Student: The target is a bacterial GIY-YIG domain-containing protein, possibly just one domain of it, with this sequence: MWYVYVLISEMDGRRYIGCSGDLQRRMREHEDGMVASTRARRPLKLIHTEQFGSRIDAMKREKFFKTGKGREFLKLSGF

The binder is a nanobody, numbered sequentially along its chain, and it starts as: EVQLVESGGGVVQPGGSLRLSCVASRITISSNLMAWYRQTPGNQRDWLATIFSSGRTRYADSVKGRFTVSRDNAKNTVYLQMNSLRPEDTALYYCRDMDSQYWGQGTLVTVSS

Where do they meet?

Tutor: The target offers strand residues such as Ile8, Gly13, Lys45, Leu46 and Ile47, a loop from Glu10 to Asp12, and helical Lys75 to Ser77, followed by Gly78 and Phe79. The nanobody's CDR2 covers the stretch from Ile8 to Gly13, CDR1 and CDR3 meet at Lys45, and CDR3 also reaches Phe79. From its framework, Tyr37 hydrogen bonds to the target's Ser77 backbone, Trp47 rests beside it, and Asp61 forms a salt bridge with Lys75. All structures and changes in binding here are computed, with none measured.

Student: What does Arg56→Ser do in the nanobody's CDR2?

Tutor: Predicted binding is reduced. Arg56 hydrogen bonds to the backbone of the target's Met11, and serine is probably too short to span that gap. The variant has no reliable placement on the target, so its contacts are unknown and the explanation is an inference.

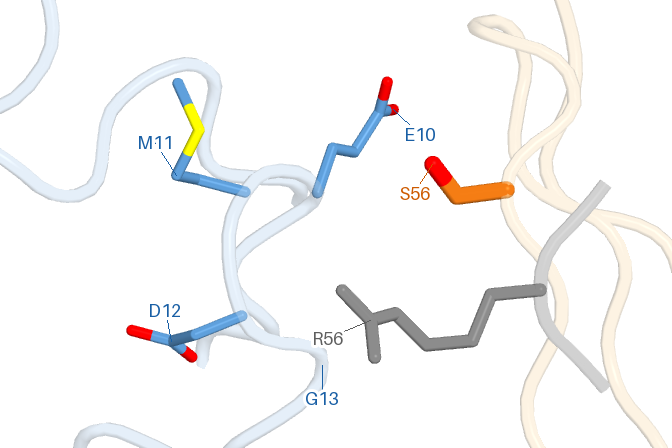
Arg56→Ser beside the target's Glu10, Met11, Asp12 and Gly13, with the old side chain gray, the new one orange and target residues blue. These views use one predicted model apiece and draw its polar contacts as dashes; the description keeps to bonds found in a majority of the models.

Student: And Leu33→Asp, in CDR1?

Tutor: This is a poorer predicted binder. Leu33 lies against the target's Lys45, while the aspartate variant cannot be placed with confidence. A negative charge near lysine sounds attractive, but much of lysine's side chain is hydrocarbon, which may suit leucine better.

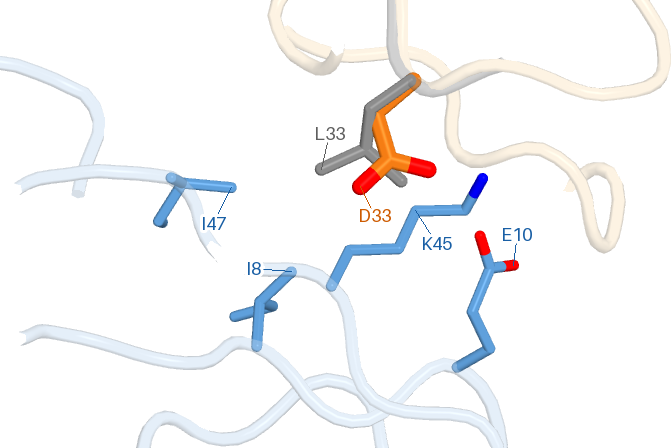
Leu33→Asp laid onto the parent's pose, with the target's Ile8, Glu10, Lys45 and Ile47.

Student: How does Phe52→Arg fare?

Tutor: It is less likely to bind, by the model. The CDR2 ring covers the target's Ile8 and Gly13, and with arginine the pose becomes uncertain. A flexible, charged chain is plausibly a poor cover for a nonpolar side chain and the flat backbone of a glycine.

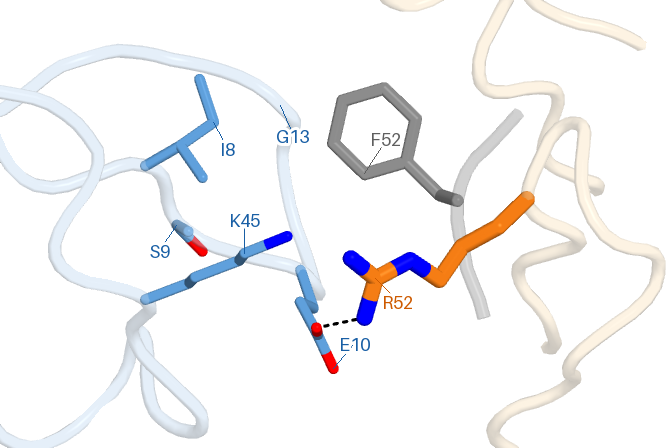
Phe52→Arg near the target's Ile8, Ser9, Glu10, Gly13 and Lys45.

Student: What about Met98→Leu, in CDR3?

Tutor: Predicted binding falls. Met98 nestles against the target's Phe79, and no dependable pose emerges with leucine. Both are hydrophobic, so shape may matter: unbranched methionine can bend around a ring more easily.

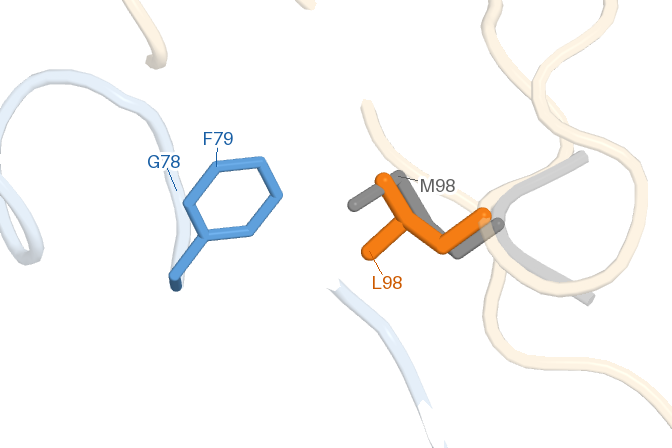
Met98→Leu beside the target's Gly78 and Phe79.

Student: What happens with Ser53→Lys?

Tutor: The model makes it less likely to bind. Ser53, in CDR2, hydrogen bonds to the target's Glu10. Lysine could pair with glutamate in principle, but the variant finds no settled position, perhaps because this close approach suits a short side chain.

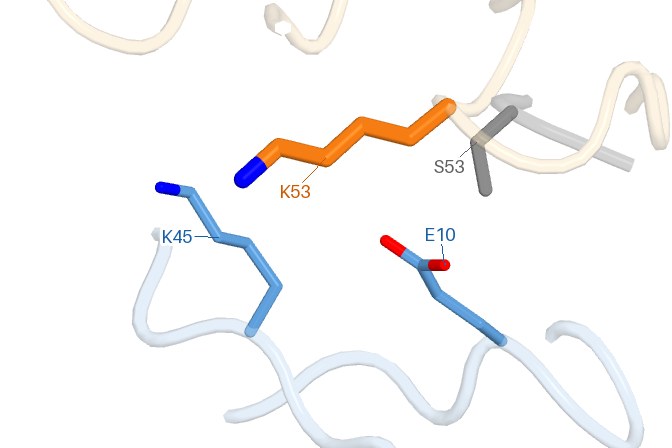
Ser53→Lys with the target's Glu10 and Lys45.

Student: And Phe52→Leu + Ser53→Tyr + Arg96→Val + Asp99→Glu together?

Tutor: The combination is a poorer predicted binder, with an uncertain pose. It replaces the ring over the target's Ile8 and Gly13 and the serine bonded to Glu10. In CDR3, it removes an arginine that grazes Phe79 and lengthens the acid paired with Lys45. No single mutation can be blamed.

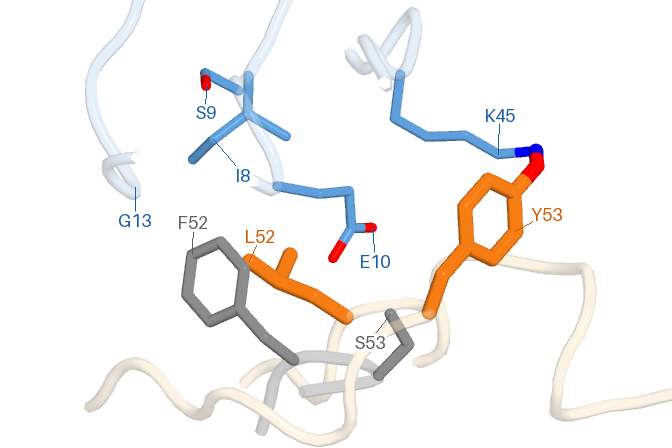
Phe52→Leu + Ser53→Tyr near the target's Ile8, Ser9, Glu10, Gly13 and Lys45.

Student: What does Arg58→Glu do?

Tutor: It reduces predicted binding, so the starting design remains the parent sequence. Arg58, in CDR2, hydrogen bonds to the backbone of the target's Gly13. Glutamate cannot donate a hydrogen bond to a backbone carbonyl and might be repelled by nearby Asp12, though the modelled complex is too uncertain to show either effect.

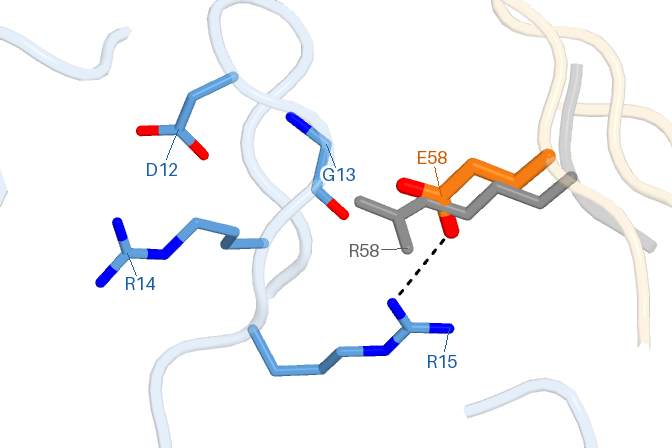
Arg58→Glu beside the target's Asp12, Gly13, Arg14 and Arg15.

Student: How about Ser54→Tyr, also in CDR2?

Tutor: Predicted binding is greatly improved, and this variant becomes the parent sequence. The tyrosine only brushes the target's Glu10, as the serine does. The gains appear elsewhere: the nanobody's Leu33 now touches Ile8 and Glu10, and its Tyr37 presses against Ser77. The ring may help seat the whole interface, but its own contact does not explain so large an effect.

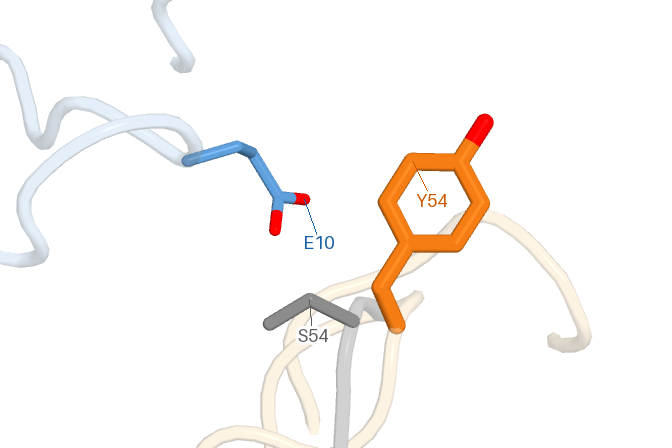
Ser54→Tyr beside the target's Glu10.

Student: With Tyr54 in place, what does Arg58→Lys do?

Tutor: It gives a far poorer predicted binder. The parent's arginine bonds to the target's Gly13 backbone, whereas this variant lacks a trustworthy pose. Lysine keeps the positive charge and can also donate hydrogen bonds, so the contacts leave the size of the loss unexplained.

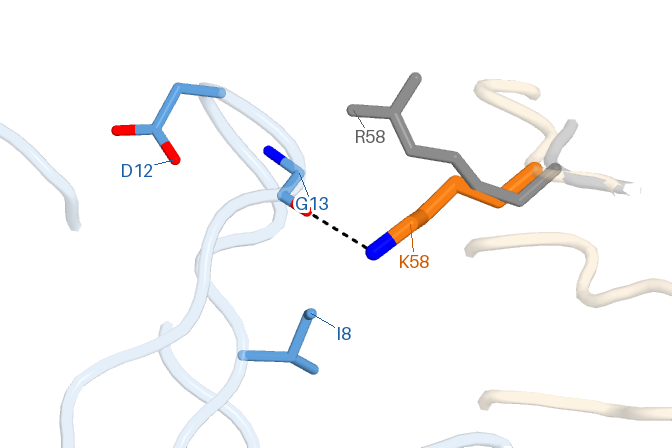
Arg58→Lys near the target's Ile8, Asp12 and Gly13.

Student: And Ser31→Tyr + Leu33→Pro + Arg58→Thr + Asp99→Tyr?

Tutor: Predicted binding drops sharply, and no clear placement remains. In the parent, Ser31 bonds through its backbone to the target's Lys45, Leu33 leans on that lysine, and Asp99 pairs with its charge. All of these change, along with the residue bonded to Gly13. Proline may also distort CDR1, but the effects cannot be separated.

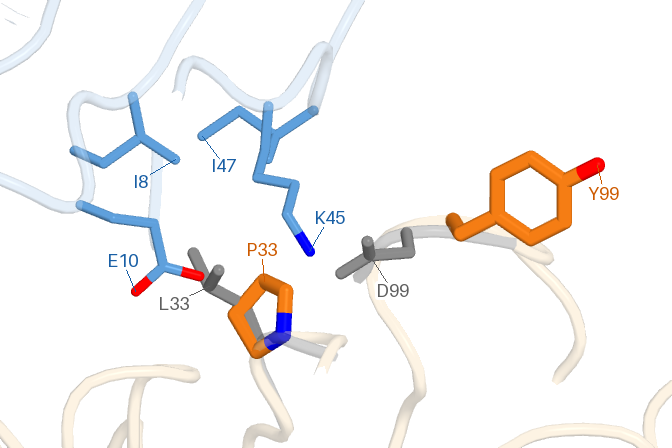
Leu33→Pro + Asp99→Tyr laid onto the parent's pose, with the target's Ile8, Glu10, Lys45 and Ile47.

Student: What comes of Phe52→Met + Tyr54→Phe + Arg58→Ile + Asp99→Leu?

Tutor: This variant is much less likely to bind, by the model, and it sits differently on the target. Met52 leaves the Ile8 patch and just skims Leu46, Phe54 moves to Arg28 and Glu31, and Ile58 lies against Lys45 and Leu46. Leu99 touches Leu23 and Gln24, with a backbone hydrogen bond to Tyr3. Losing polar groups may remove what specifies the original orientation, and the new contacts apparently do not compensate.

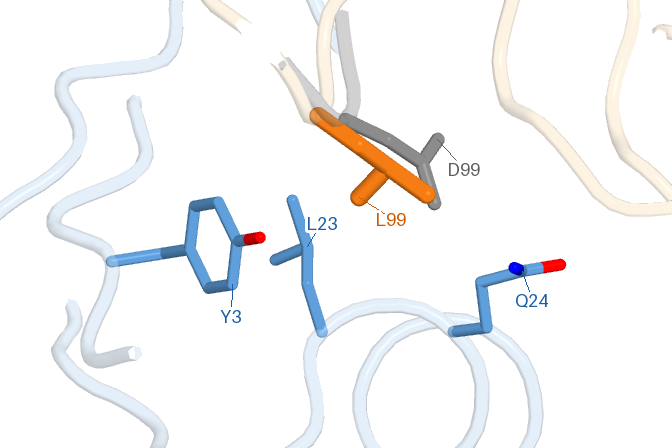
Asp99→Leu with the old binder laid onto the new pose, near the target's Tyr3, Leu23 and Gln24.

Student: What about Arg96→Tyr?

Tutor: Predicted binding is essentially unchanged, and the parent keeps its arginine. Arg96 only grazes the target's Phe79, and tyrosine makes no consistent contact. The nanobody's Met98 also loses its contact with Phe79, suggesting that this particular touch can be spared here.

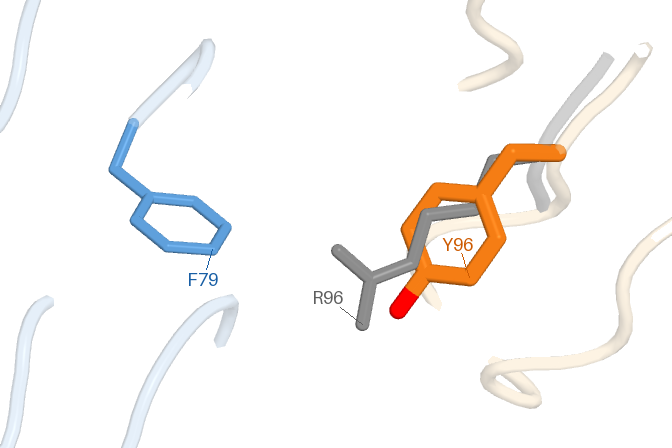
Arg96→Tyr near the target's Phe79.

Student: And Arg58→Asn?

Tutor: Predicted binding is greatly reduced. Asparagine can donate a hydrogen bond, but it is neutral and may be too short to reach the target's Gly13 backbone as arginine does. With the pose unresolved, that remains a guess.

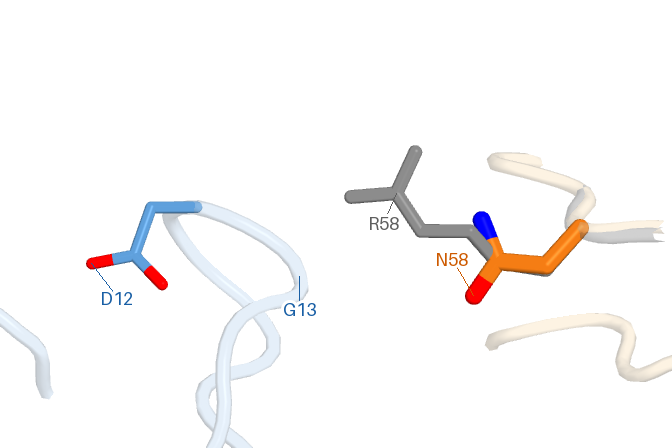
Arg58→Asn laid onto the parent's pose, with the target's Asp12 and Gly13.

Student: What does Ser53→Ala change?

Tutor: It makes a poorer predicted binder. In this parent, Ser53 bonds to the target's Glu10 through both backbone and side chain. Alanine keeps only the backbone bond, and the nanobody's Leu33 loses contact with Glu10 and Lys45. Smallness alone seems insufficient, since the hydroxyl probably helps hold this region together.

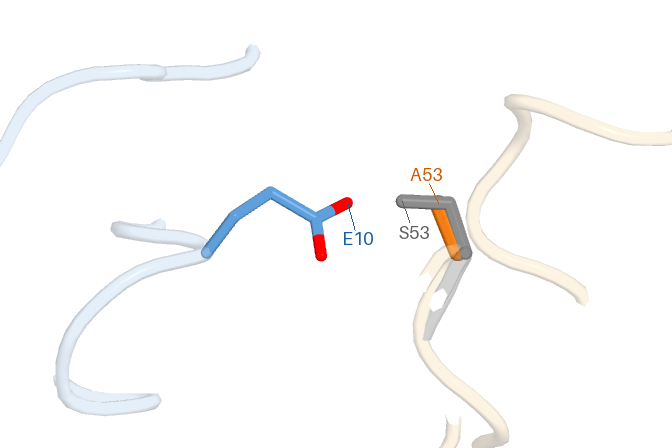
Ser53→Ala beside the target's Glu10.

Student: How does Ser31→Gly + Phe52→Leu + Arg58→Ser + Met98→Arg fare?

Tutor: By the model it is far less likely to bind, and its position is unclear. Glycine may loosen the backbone bonded to the target's Lys45, leucine replaces the ring over Ile8, Glu10 and Gly13, serine shortens the reach toward Gly13, and arginine brings charge toward Phe79. Any of these could contribute.

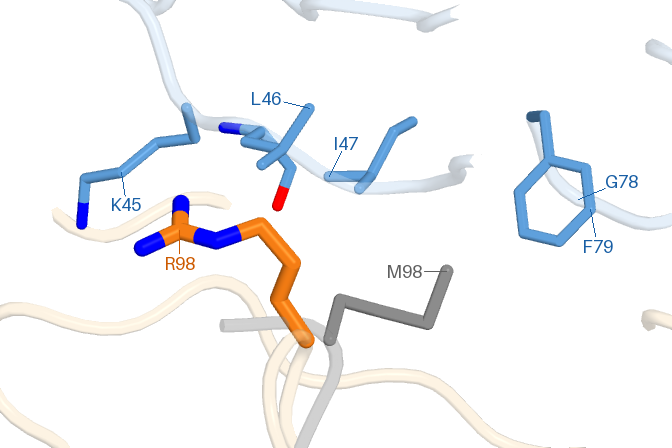
Met98→Arg laid onto the parent's pose, with the target's Lys45, Leu46, Ile47, Gly78 and Phe79.

Student: And Arg96→Pro?

Tutor: Predicted binding suffers a large loss, with no convincing pose. Arginine's faint contact with the target's Phe79 hardly explains that, since tyrosine gives it up harmlessly. More plausibly, proline's constrained backbone disturbs the strand leading into CDR3.

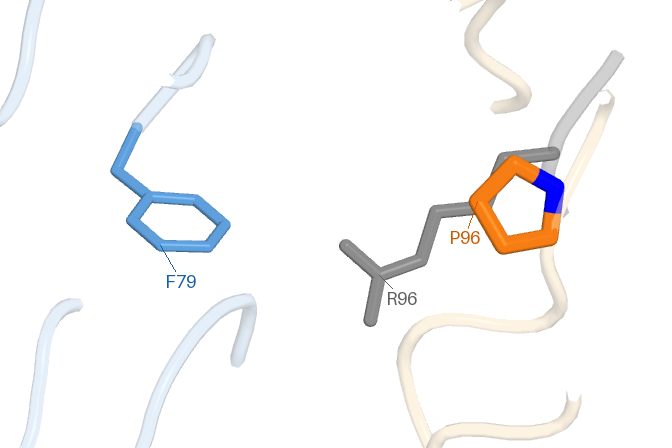
Arg96→Pro near the target's Phe79.

Student: What happens with Asp99→Thr?

Tutor: Predicted binding is improved, and this becomes the parent sequence, carrying Tyr54 and Thr99. Aspartate lies against the target's Lys45 and forms a salt bridge with it, while threonine only lightly touches Lys45 and Leu46. The nanobody's Arg58 now also rests against Gly13, though Tyr37 loses its packing with Ser77. The contacts do not fully explain the gain, but the salt bridge may not repay the cost of drawing a charge out of water.

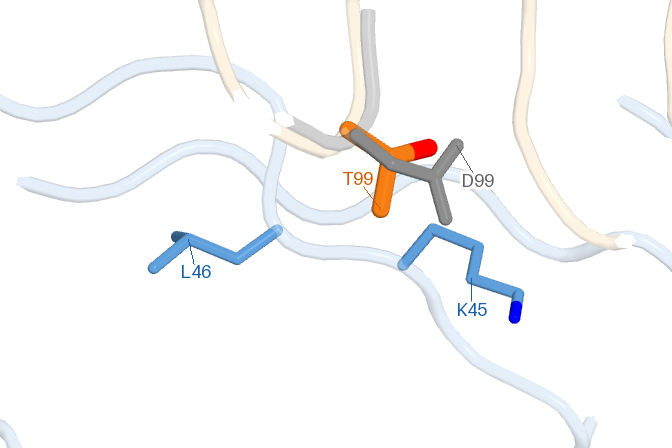
Asp99→Thr beside the target's Lys45 and Leu46.

Student: What about Ser31→Asn + Asn32→Asp + Arg58→Lys + Thr99→Gln?

Tutor: This is a better predicted binder, and all four mutations are kept. Gln99 goes beyond threonine's light touch, lying along the target's Lys45 and hydrogen bonding to the Leu46 backbone. Asn31 keeps the backbone bond to Lys45, and position 32 has no lasting target contact before or after. Lys58 retains arginine's bond and packing at Gly13, while Leu33 loses contact with Ile8.

Glutamine's longer, neutral side chain is a plausible contributor, but no variant isolates it. Lys58 alone sharply reduces predicted binding in the earlier parent, so its effect seems to depend on the rest of the sequence.

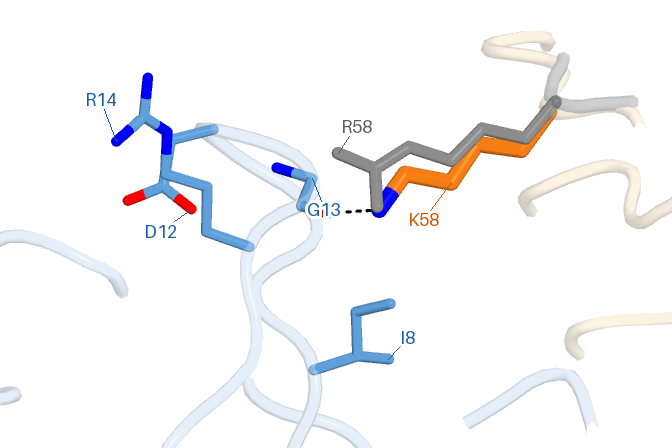
Arg58→Lys near the target's Ile8, Asp12, Gly13 and Arg14.

Student: Which design comes out best overall?

Tutor: That last variant, which differs from the start by Ser31→Asn + Asn32→Asp + Ser54→Tyr + Arg58→Lys + Asp99→Gln. It is a far better predicted binder, with a confidently modelled interface. Its sequence is: EVQLVESGGGVVQPGGSLRLSCVASRITISNDLMAWYRQTPGNQRDWLATIFSYGRTKYADSVKGRFTVSRDNAKNTVYLQMNSLRPEDTALYYCRDMQSQYWGQGTLVTVSS

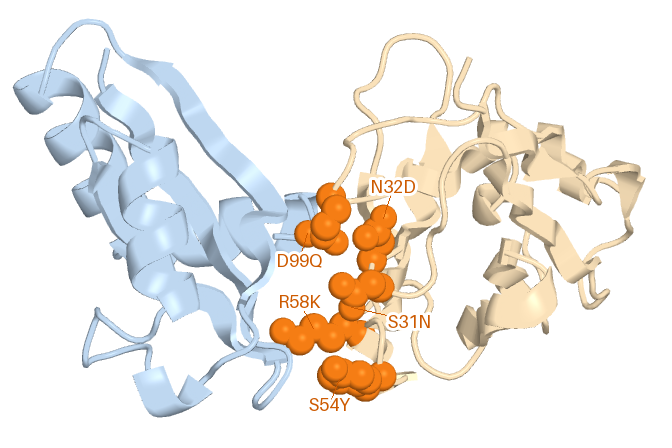
The whole final complex, with the target pale blue, the binder pale orange and side chains that differ from the start as orange spheres.

Student: So what does this target want from a binder?

Tutor: The predictions favor a CDR2 fitted closely to the target's Ile8 to Gly13. That means an aromatic ring at binder position 52, a small hydroxyl at 53 for Glu10, and tyrosine at 54, which ends up resting against Glu10. Long, positive hydrogen bond donors at 56 and 58 reach the Met11 and Gly13 backbones, with lysine at 58 favored only alongside other mutations.

Around the target's Lys45, they favor nonpolar Leu33, a backbone bond from position 31, and a neutral polar residue at 99, such as threonine or glutamine. Flexible Met98 suits Ile47 and Phe79. The framework's Tyr37, Trp47 and Asp61 hold the region from Lys75 to Gly78 in the model, although no variant tests them.

The predictions argue against charge at 33 or 52, lysine or alanine at 53, short side chains at 56 or 58, an acid at 58, leucine at 98 and proline at 96. At this site, they generally favor close fit and hydrogen bonds to the target's backbone over simply matching opposite charges.